# Reading a nanobody interface, one variant at a time

An arginine on a strand of the target meets two kinds of nanobody side chain at once: a glutamate pairs with its charge while an isoleucine rests against it. The target is a phage gp6-like head-tail connector protein from Nocardiopsis.

Target sequence: MPALTLAAAKKQLNITSTTHDTELQDYVDGVNEVVEFYVGPVDDRTVVERWTGARRAIAVRHRPVVSLTSVTYLVDGSEVAAVADVDVDIELGVLRLKTAEWWPEGRYLVEYVAGRGGSAPAAADIAGRIIIQHLWETQRGGDSRRPDLAGGLETVTTGGFTFSVPRRAIQLLEAHSTGPAFA

Starting nanobody: QVKLEESGGGSVQAGGSLRLSCAASGHTLGIIIMGWFRQVPGKEREGVARIFIEEGVAWYADSVRDRFTISQDNAKNTVYLQMNSLKLEDTAIYYCTLLMPERPGSLIVQDVWGQGTQVTVSS

Predicted complex (target, then binder):
């Protein structure tokens, strides 16, 4: 379940008809991209990343980590290490070998599941509702032109698109951010 | 919106051969892995073989290594499973699968599964 559903968006906007469901779903999808940029995936999702070894740790990009599925050499498809031999810091997304100090040289495919089991932090739900309200009100051309919210707006770029987002929504998301971890 | 079409299943005597094919159609850009799982009714699905599309590298389950060969024809978005020296325990429904990004550039992936094709090995 994403942080914001179409049903939740319609409830937030007091919409009972289905007339705008397709358009509204597009906004909901954009809002969820913004939310998940900060808090990570809400539903558990399979993630695949390519990494190069010869390092002490691999810091995967999506967190929290639910489980490591495999680490495989791209050169021949063989296992780099058994999952049981990898220490996983689920919050930081950091993978270390239990059996050696260094990941061996080579190119790897790292497959894992990340997410929150379908349970977004409450602040992320609130932030999603704030963002959908802002987008819907400014899109509809009913033009108060006054997103003069306390704290103003911020620009967020994700998925190749740029969104204007109320700063108070961003503040809620940042309090619960998993943040990218880079090694 | 990717669709898989499997073919080539059927019945064969032990020691015989079959060739499965799986064609991907629709939005096929960015496929990472294609391959096969198999399932004996009442048991869990097991991985059989897969090929890393960009790298051209194959993986095989131990039970089929040296007997099965997976290959690809990227011009047709098709992979093939050549199954040689078939044994009774190879009898199963074989599902073609693929793994690809949900959207261009995403690290989050989706699976697509075929309808399955029956392979029956008789003595």
């Amino acid at each position: 379940m994403p942080a914001l559903t179409l049903a939740a968006a319609k409830k937030q906007l007091n919409i009972t008809s289905t007339t705008h469901d397709t358009e509204l779903q597009d906004y909901v999808d954009g809002v969820n991209e913004v939310v998940e940029f900060y808090v990570g995936p809400v539903d558990d999702r399979t993630v695949v990343e390519r990494w190069t070894g010869a390092r002490r740790a691999i810091a995967v990009r999506h967190r929290p980590v639910v489980s490591l599925t495999s680490v495989t050499y791209l050169v021949d498809g063989s296992e780099v290490a058994a999952v049981a031999d990898v220490d996983v810091d689920i919050e930081l997304g950091v993978l270390r070998l239990k059996t050696a100090e260094w990941w061996p040289e080579g190119r790897y495919l790292v497959e894992y599941v990340a997410g929150r089991g379908g349970s977004a932090p409450a602040a992320a739900d609130i932030a999603g509702r704030i963002i959908i309200q802002h987008l819907w009100e400014t899109q509809r051309g009913g033009d108060s032109r006054r997103p003069d919210l306390a704290g103003g707006l911020e620009t967020v770029t994700t998925g190749g698109f740029t969104f204007s987002v109320p700063r108070r929504a961003i503040q809620l998301l940042e309090a619960h951010s998993t943040g990218p971890a880079f090694a | 919106q990717v669709k898989l079409e499997e073919s080539g299943g059927g019945s064969v005597q032990a020691g015989g051969s079959l060739r499965l094919s799986c064609a991907a159609s629709g939005h096929t850009l960015g496929i990472i892995i294609m391959g096969w799982f198999r399932q004996v009714p009442g048991k869990e699905r097991e991985g059989v073989a897969r090929i890393f599309i960009e790298e051209g590298v194959a993986w095989y389950a131990d039970s089929v290594r040296d007997r099965f060969t997976i290959s690809q024809d990227n011009a047709k978005n098709t992979v093939y499973l050549q199954m040689n020296s078939l044994k009774l325990e190879d009898t199963a429904i074989y599902y073609c699968t693929l793994l690809m990004p949900e959207r261009p550039g995403s690290l989050i992936v989706q699976d697509v599964w075929g309808q399955g094709t029956q392979v029956t090995v008789s003595s």

All structures and effects here are computed predictions, assessed at the interface rather than measured. Numbering runs sequentially along each chain, without an antibody scheme. Residues are the nanobody's unless marked as the target's. Each variant is built on and compared with the reference, the best design so far.

## Variant 1

Problem: CDR3's Leu107 forms a backbone hydrogen bond with target Val48 and lies against target Glu49, Arg61 and His62. What does tryptophan in place of Leu107 do?

Solution: Predicted affinity is much lower. No reliable binding arrangement emerges; the double ring may be too bulky.

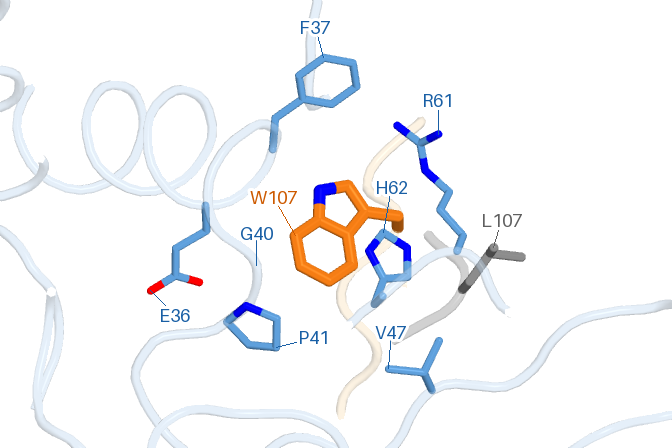
Tryptophan (orange) in place of Leu107 (gray), with target residues including Val47, Arg61 and His62 (blue). The close-ups each come from a single predicted structure, whose polar contacts are dashed; some don't hold up in repeat predictions, and the text doesn't count them.

## Variant 2

Problem: How does phenylalanine in place of Leu107 fare among those same neighbors?

Solution: It is expected to reduce affinity. The placement is again uncertain, and even one ring may fit poorly.

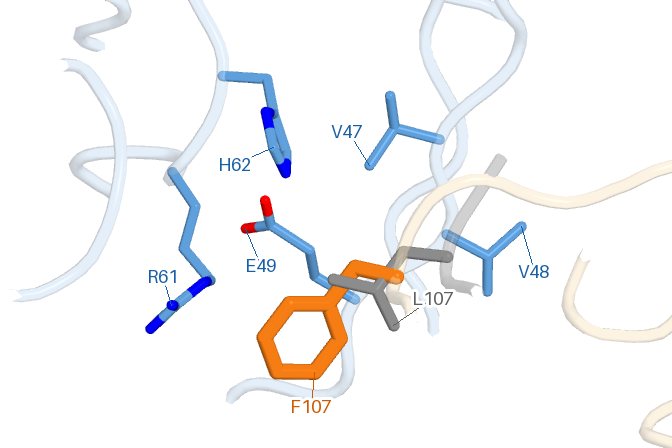
Phenylalanine at 107, with target Glu49, Arg61 and His62.

## Variant 3

Problem: CDR2's Phe52 contacts target Leu74 and Leu109. In CDR3, Arg103 pairs with target Glu33, and Ile108 touches target Arg45 and His62. What follows from methionine in place of Phe52, threonine in place of Arg103 and aspartate in place of Ile108?

Solution: Predicted affinity falls sharply, with no dependable model of the complex. Lost hydrophobic packing could contribute, but no swap is isolated.

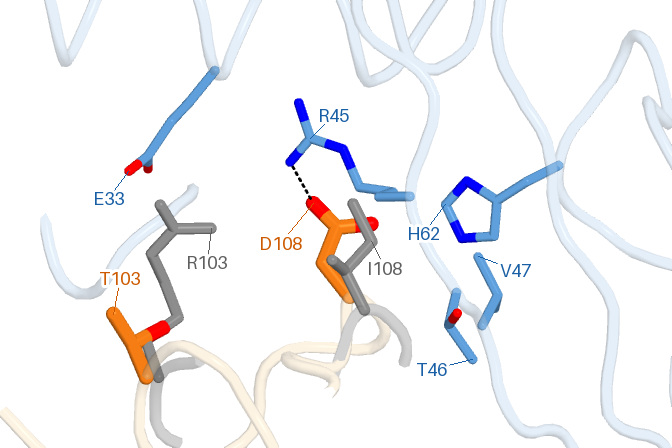
Aspartate at 108 and threonine at 103, with target Glu33, Arg45 and His62.

## Variant 4

Problem: CDR1's Ile32 grazes target Val48 and Arg50. What about valine in place of Ile32?

Solution: The swap is expected to enhance affinity, and this becomes the reference. Valine also only grazes them, and Arg103 loses its salt bridge, so the contacts leave the gain unexplained.

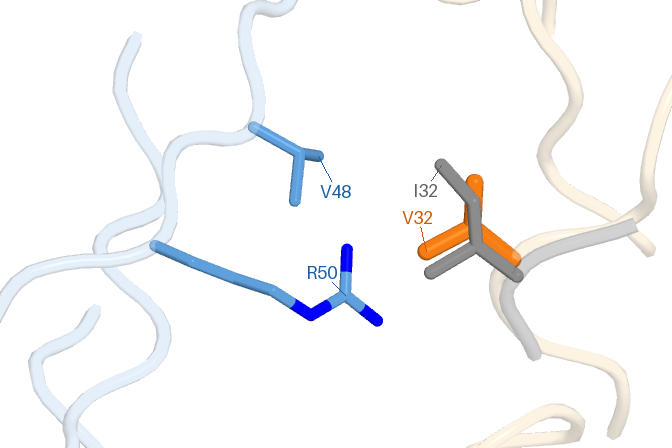
Valine at 32, with target Val48 and Arg50.

## Variant 5

Problem: CDR2's Ala58 brushes target Asp76 and Gly77. How does proline in place of Ala58 compare?

Solution: Predicted affinity is lower. Proline's contacts stay faint; Arg103 regains target Glu33, but Phe52 loses target Thr72. The rigid ring may distort CDR2.

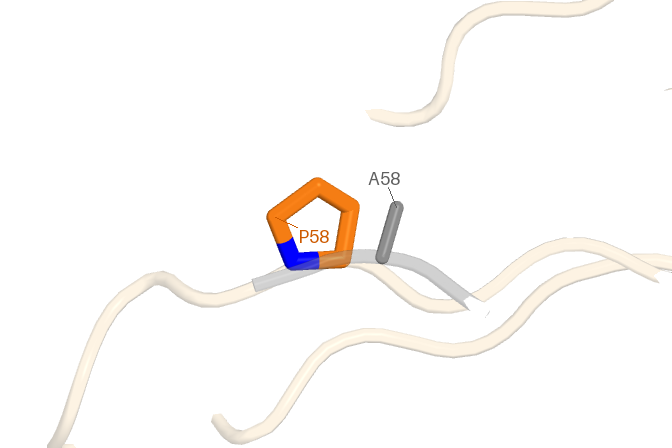
Proline at 58, with no target residue near enough to draw.

## Variant 6

Problem: In this reference, Leu107's side chain meets target Glu49 and Arg61. What happens with isoleucine in place of Leu107?

Solution: The isomer is expected to reduce affinity. It keeps the backbone bond and adds target Val47 and His62, so shape seems to matter more than extra contacts.

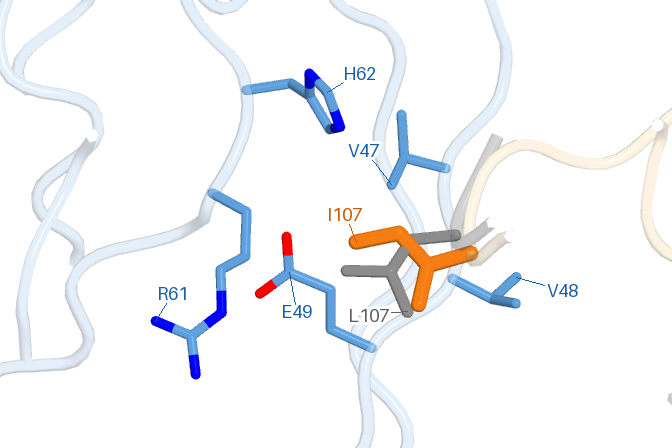
Isoleucine at 107, with target Val47, Glu49, Arg61 and His62.

## Variant 7

Problem: And lysine in place of Leu107, beside target Glu49 and Arg61?

Solution: Predicted affinity is far lower. Lysine retains the backbone bond and touches target Glu49 without a salt bridge. It loses target Arg61, whose like charge may repel it, and Phe52 loses target Thr72.

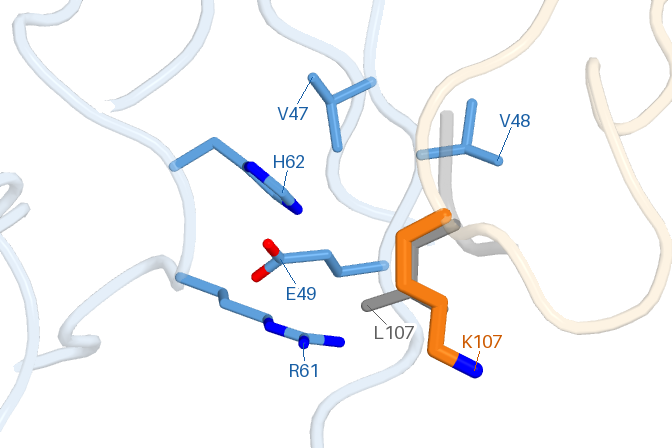
Lysine at 107, with target Glu49 and Arg61.

## Variant 8

Problem: Ile108 rests on target Arg45 and His62. What is the effect of leucine in place of Ile108?

Solution: Expected affinity drops steeply, and the binding mode is uncertain. Isoleucine branches next to the backbone, which may support this segment's strand-like pairing with the target.

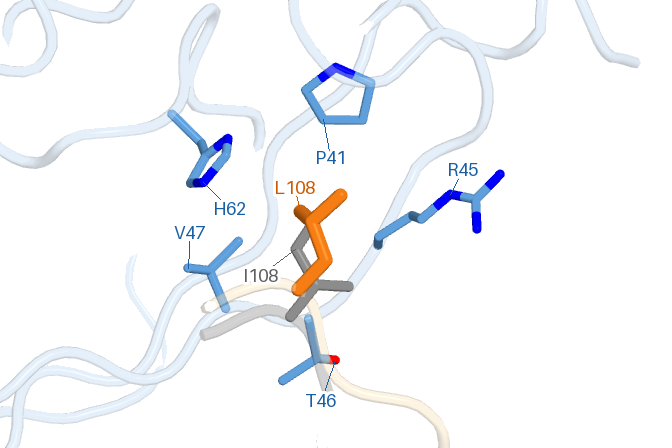
Leucine at 108, with target Arg45 and His62.

## Variant 9

Problem: CDR2's Val57 touches target Val75 and Asp76. CDR3's Val109, following Ile108, contacts target Thr46 and Val48 and bonds to the former's backbone. What comes of leucine in place of Val57, serine in place of Ile108 and leucine in place of Val109?

Solution: The trio is expected to reduce affinity greatly, and no trustworthy complex emerges. All three swaps remove branching next to the backbone, though their effects cannot be separated.

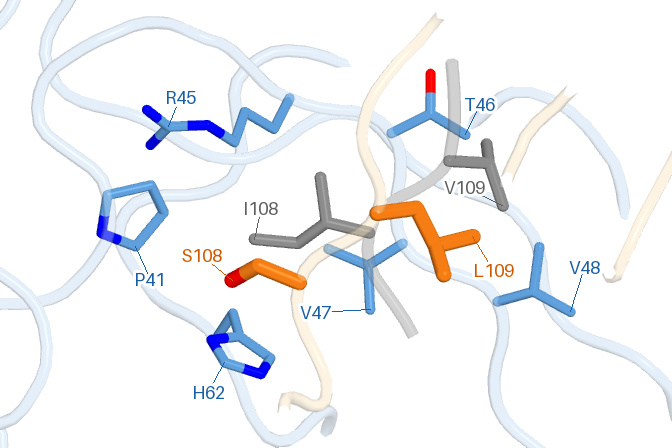
Leucine at 109 and serine at 108, with target Arg45, Thr46, Val48 and His62.

## Variant 10

Problem: CDR2's Glu54 pairs with target Arg50, while Ala58 and Arg103 touch the target only lightly. What about tyrosine in place of Glu54, methionine in place of Ala58 and tyrosine in place of Arg103?

Solution: Predicted affinity is much lower. Tyr54 merely brushes target Arg50, Met58 stays peripheral and Tyr103 has no lasting contact. The missing salt bridge is one plausible cause.

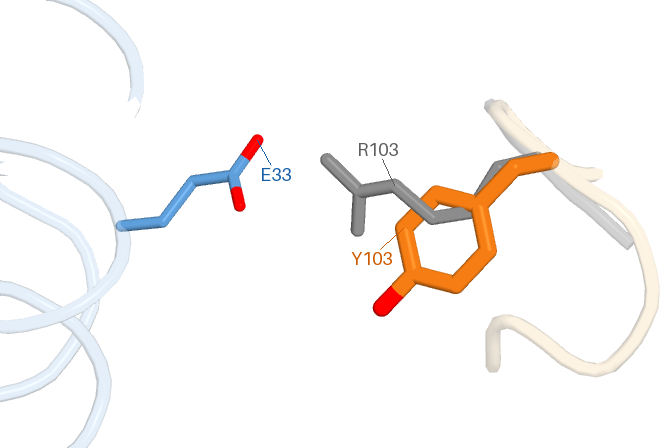
Tyrosine at 103, with target Glu33.

## Variant 11

Problem: CDR3's Leu99 just reaches target Glu111. What does lysine in place of Leu99 do?

Solution: Predicted affinity is higher, making this the reference. Lysine lies against the glutamate and forms a salt bridge, probably suiting an acidic neighbor better than leucine can.

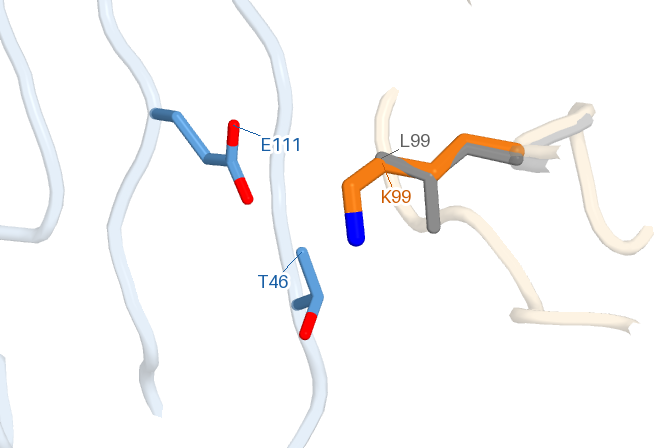
Lysine at 99, with target Thr46 and Glu111.

## Variant 12

Problem: CDR3's Gln110 has no persistent target contact. How does glutamate in place of Gln110 fare?

Solution: Predicted affinity is essentially unchanged, and the reference stays. The new charge finds no partner either.

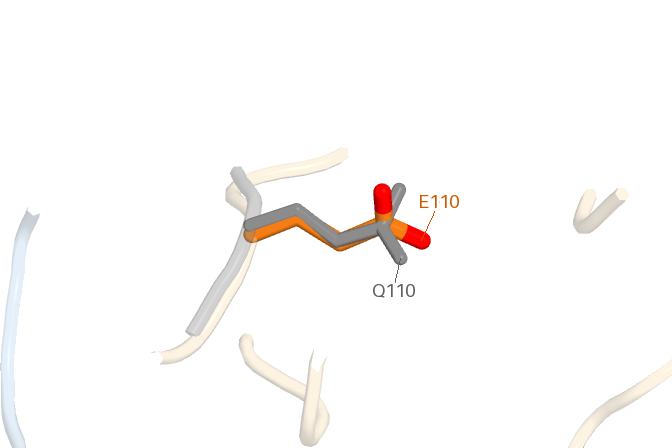
Glutamate at 110, with no target residue near enough to draw.

## Variant 13

Problem: Phe52 now contacts target Thr72, Leu74, Gly77 and Leu109; Lys99 pairs with target Glu111; Leu107 meets target Glu49, Arg61 and His62. What follows from tyrosine in place of Phe52, leucine in place of Lys99 and asparagine in place of Leu107?

Solution: Expected affinity falls a long way. Tyr52 hydrogen-bonds to target Thr72 but loses target Leu74 and Gly77. Asn107 loses target Arg61 and His62. Leu99 undoes variant 11's salt bridge, likely part of the cost.

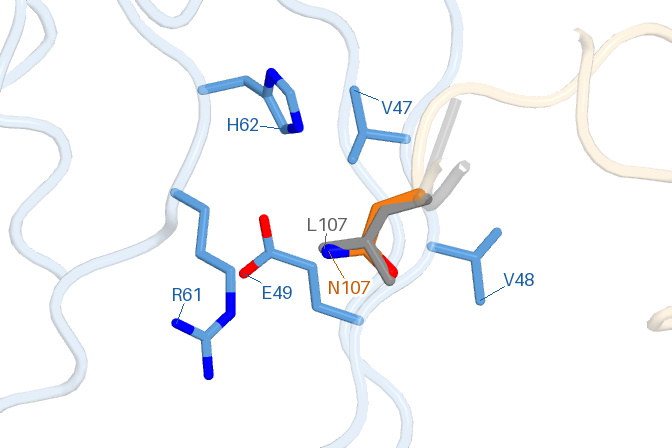
Asparagine at 107, with target Glu49, Arg61 and His62.

## Variant 14

Problem: CDR3's Glu102 forms a salt bridge with target Arg45. What happens with lysine in place of Glu102?

Solution: The swap is expected to reduce affinity sharply. Two positive charges now sit close together and presumably repel.

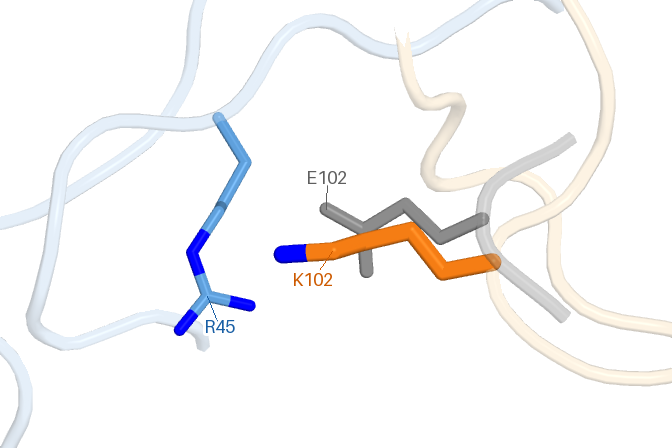
Lysine at 102, with target Arg45.

## Variant 15

Problem: What about isoleucine in place of Glu102, opposite the same arginine?

Solution: Predicted affinity holds about level, so the reference stays. Isoleucine makes no lasting contact, while Arg103 picks up target Gly159. Lysine's penalty therefore probably comes more from repulsion than from the lost bridge.

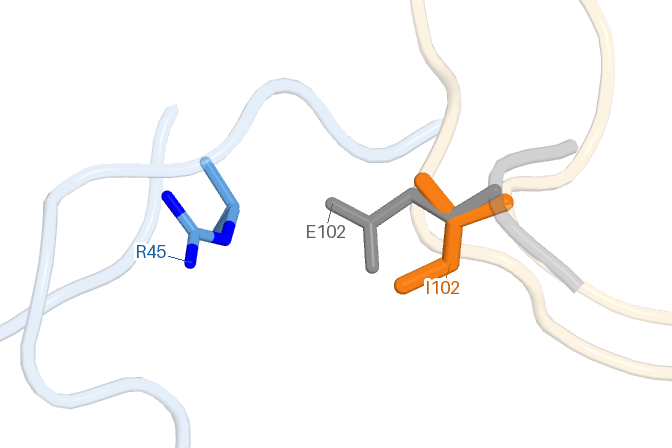
Isoleucine at 102, with target Arg45.

## Variant 16

Problem: Val32 lightly touches target Val48 and Arg50. How does serine in place of Val32 compare?

Solution: Predicted affinity is lower. Serine loses those contacts, and Phe52 loses target Thr72. Alongside variant 4, this suggests a preference for a compact hydrophobic side chain.

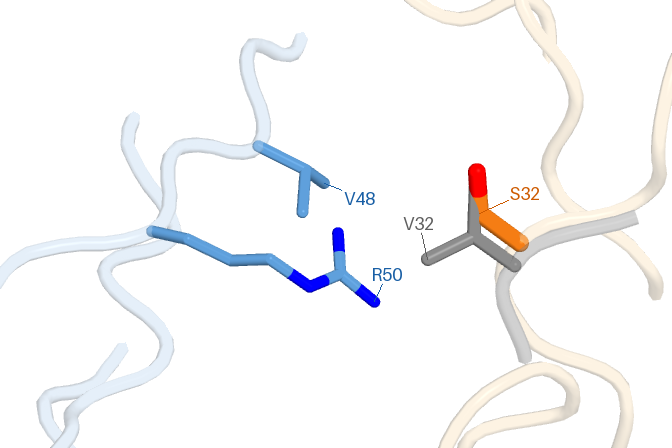
Serine at 32, with target Val48 and Arg50.

## Variant 17

Problem: Val57 touches target Val75 and Asp76. Arg103 pairs with target Glu33 but lies near target Arg45, and CDR3's Asp111 grazes target Thr46. What comes of threonine in place of Val57, lysine in place of Arg103 and glutamate in place of Asp111?

Solution: Together they are expected to enhance affinity, giving a new reference. Thr57 hydrogen-bonds to target Leu74's backbone, Lys103 keeps the salt bridge without crowding target Arg45, and the nanobody's Glu111 has no steady partner. Val32 settles against target Val48, while Phe52 and Lys99 lose some packing. The new bond and eased repulsion may both help, but neither is isolated.

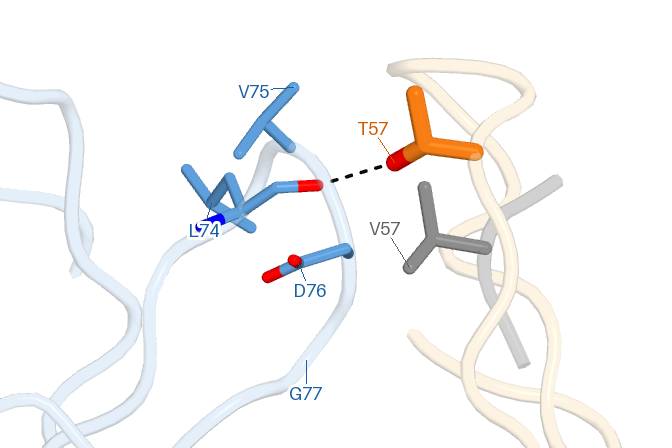
Threonine at 57, with target Leu74, Val75 and Asp76.

## Variant 18

Problem: Phe52 contacts target Leu74, Gly77 and Leu109; Glu54 pairs with target Arg50; Ile108 meets target Arg45 and His62. What about leucine in place of Phe52, alanine in place of Glu54 and phenylalanine in place of Ile108?

Solution: Predicted affinity is lower. Phe108 adds target Pro41 and Val47, and Thr57 gains target Asp76. However, Leu52 loses target Gly77, Ala54 cannot form the salt bridge, CDR1 packing loosens and Glu55 loses target Arg107. These losses may outweigh the gains.

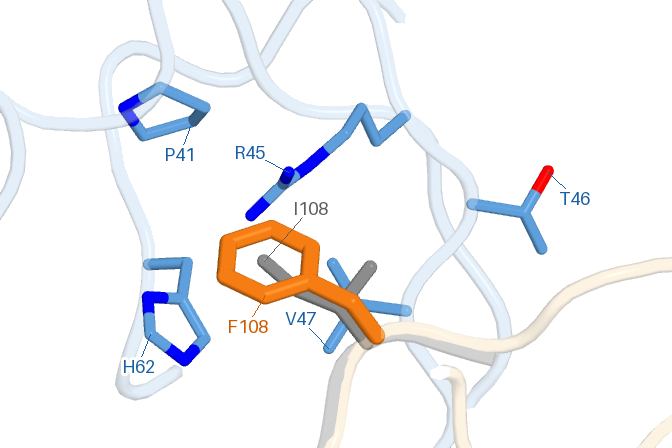
Phenylalanine at 108, with target Pro41, Arg45, Val47 and His62.

## What the target wants

Variant 17 is the best overall, carrying Val32, Thr57, Lys99, Lys103 and Glu111. Its interface is confidently modelled, and its predicted affinity is much higher than the starting design's.

Final nanobody: QVKLEESGGGSVQAGGSLRLSCAASGHTLGIVIMGWFRQVPGKEREGVARIFIEEGTAWYADSVRDRFTISQDNAKNTVYLQMNSLKLEDTAIYYCTLKMPEKPGSLIVQEVWGQGTQVTVSS

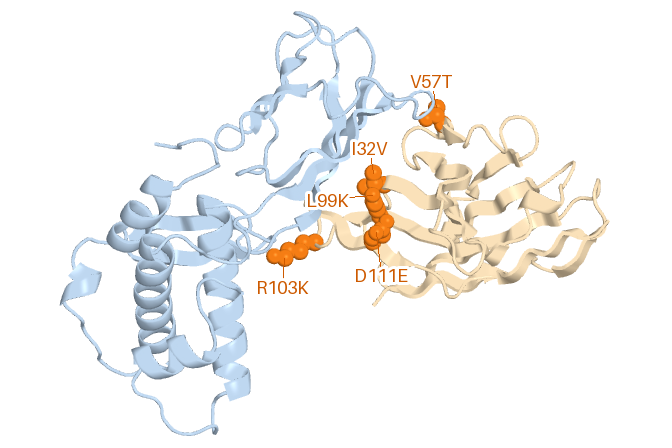
The final complex, with the target pale blue, the nanobody pale orange and changed side chains as orange spheres.

The predictions favor a CDR3 that pairs backbones with target Val48 and Thr46 through Leu107 and Val109, with leucine's particular shape at 107 and isoleucine's at 108. Compact Val32 sits beside target Val48. In CDR2, the favored design lays Phe52 on target Leu74 and Leu109 and bonds Thr57 to the target backbone, though neither position is tested alone.

Around this core, the predictions favor complementary charges: Lys99 for target Glu111, Lys103 for target Glu33, and Glu54 and Glu55 for target Arg50, with only the first isolated by a single swap. Position 102 tolerates glutamate or isoleucine, and 110 glutamine or glutamate. They argue against rings or lysine at 107, leucine at 108, proline at 58, serine at 32 and a positive charge at 102 facing target Arg45.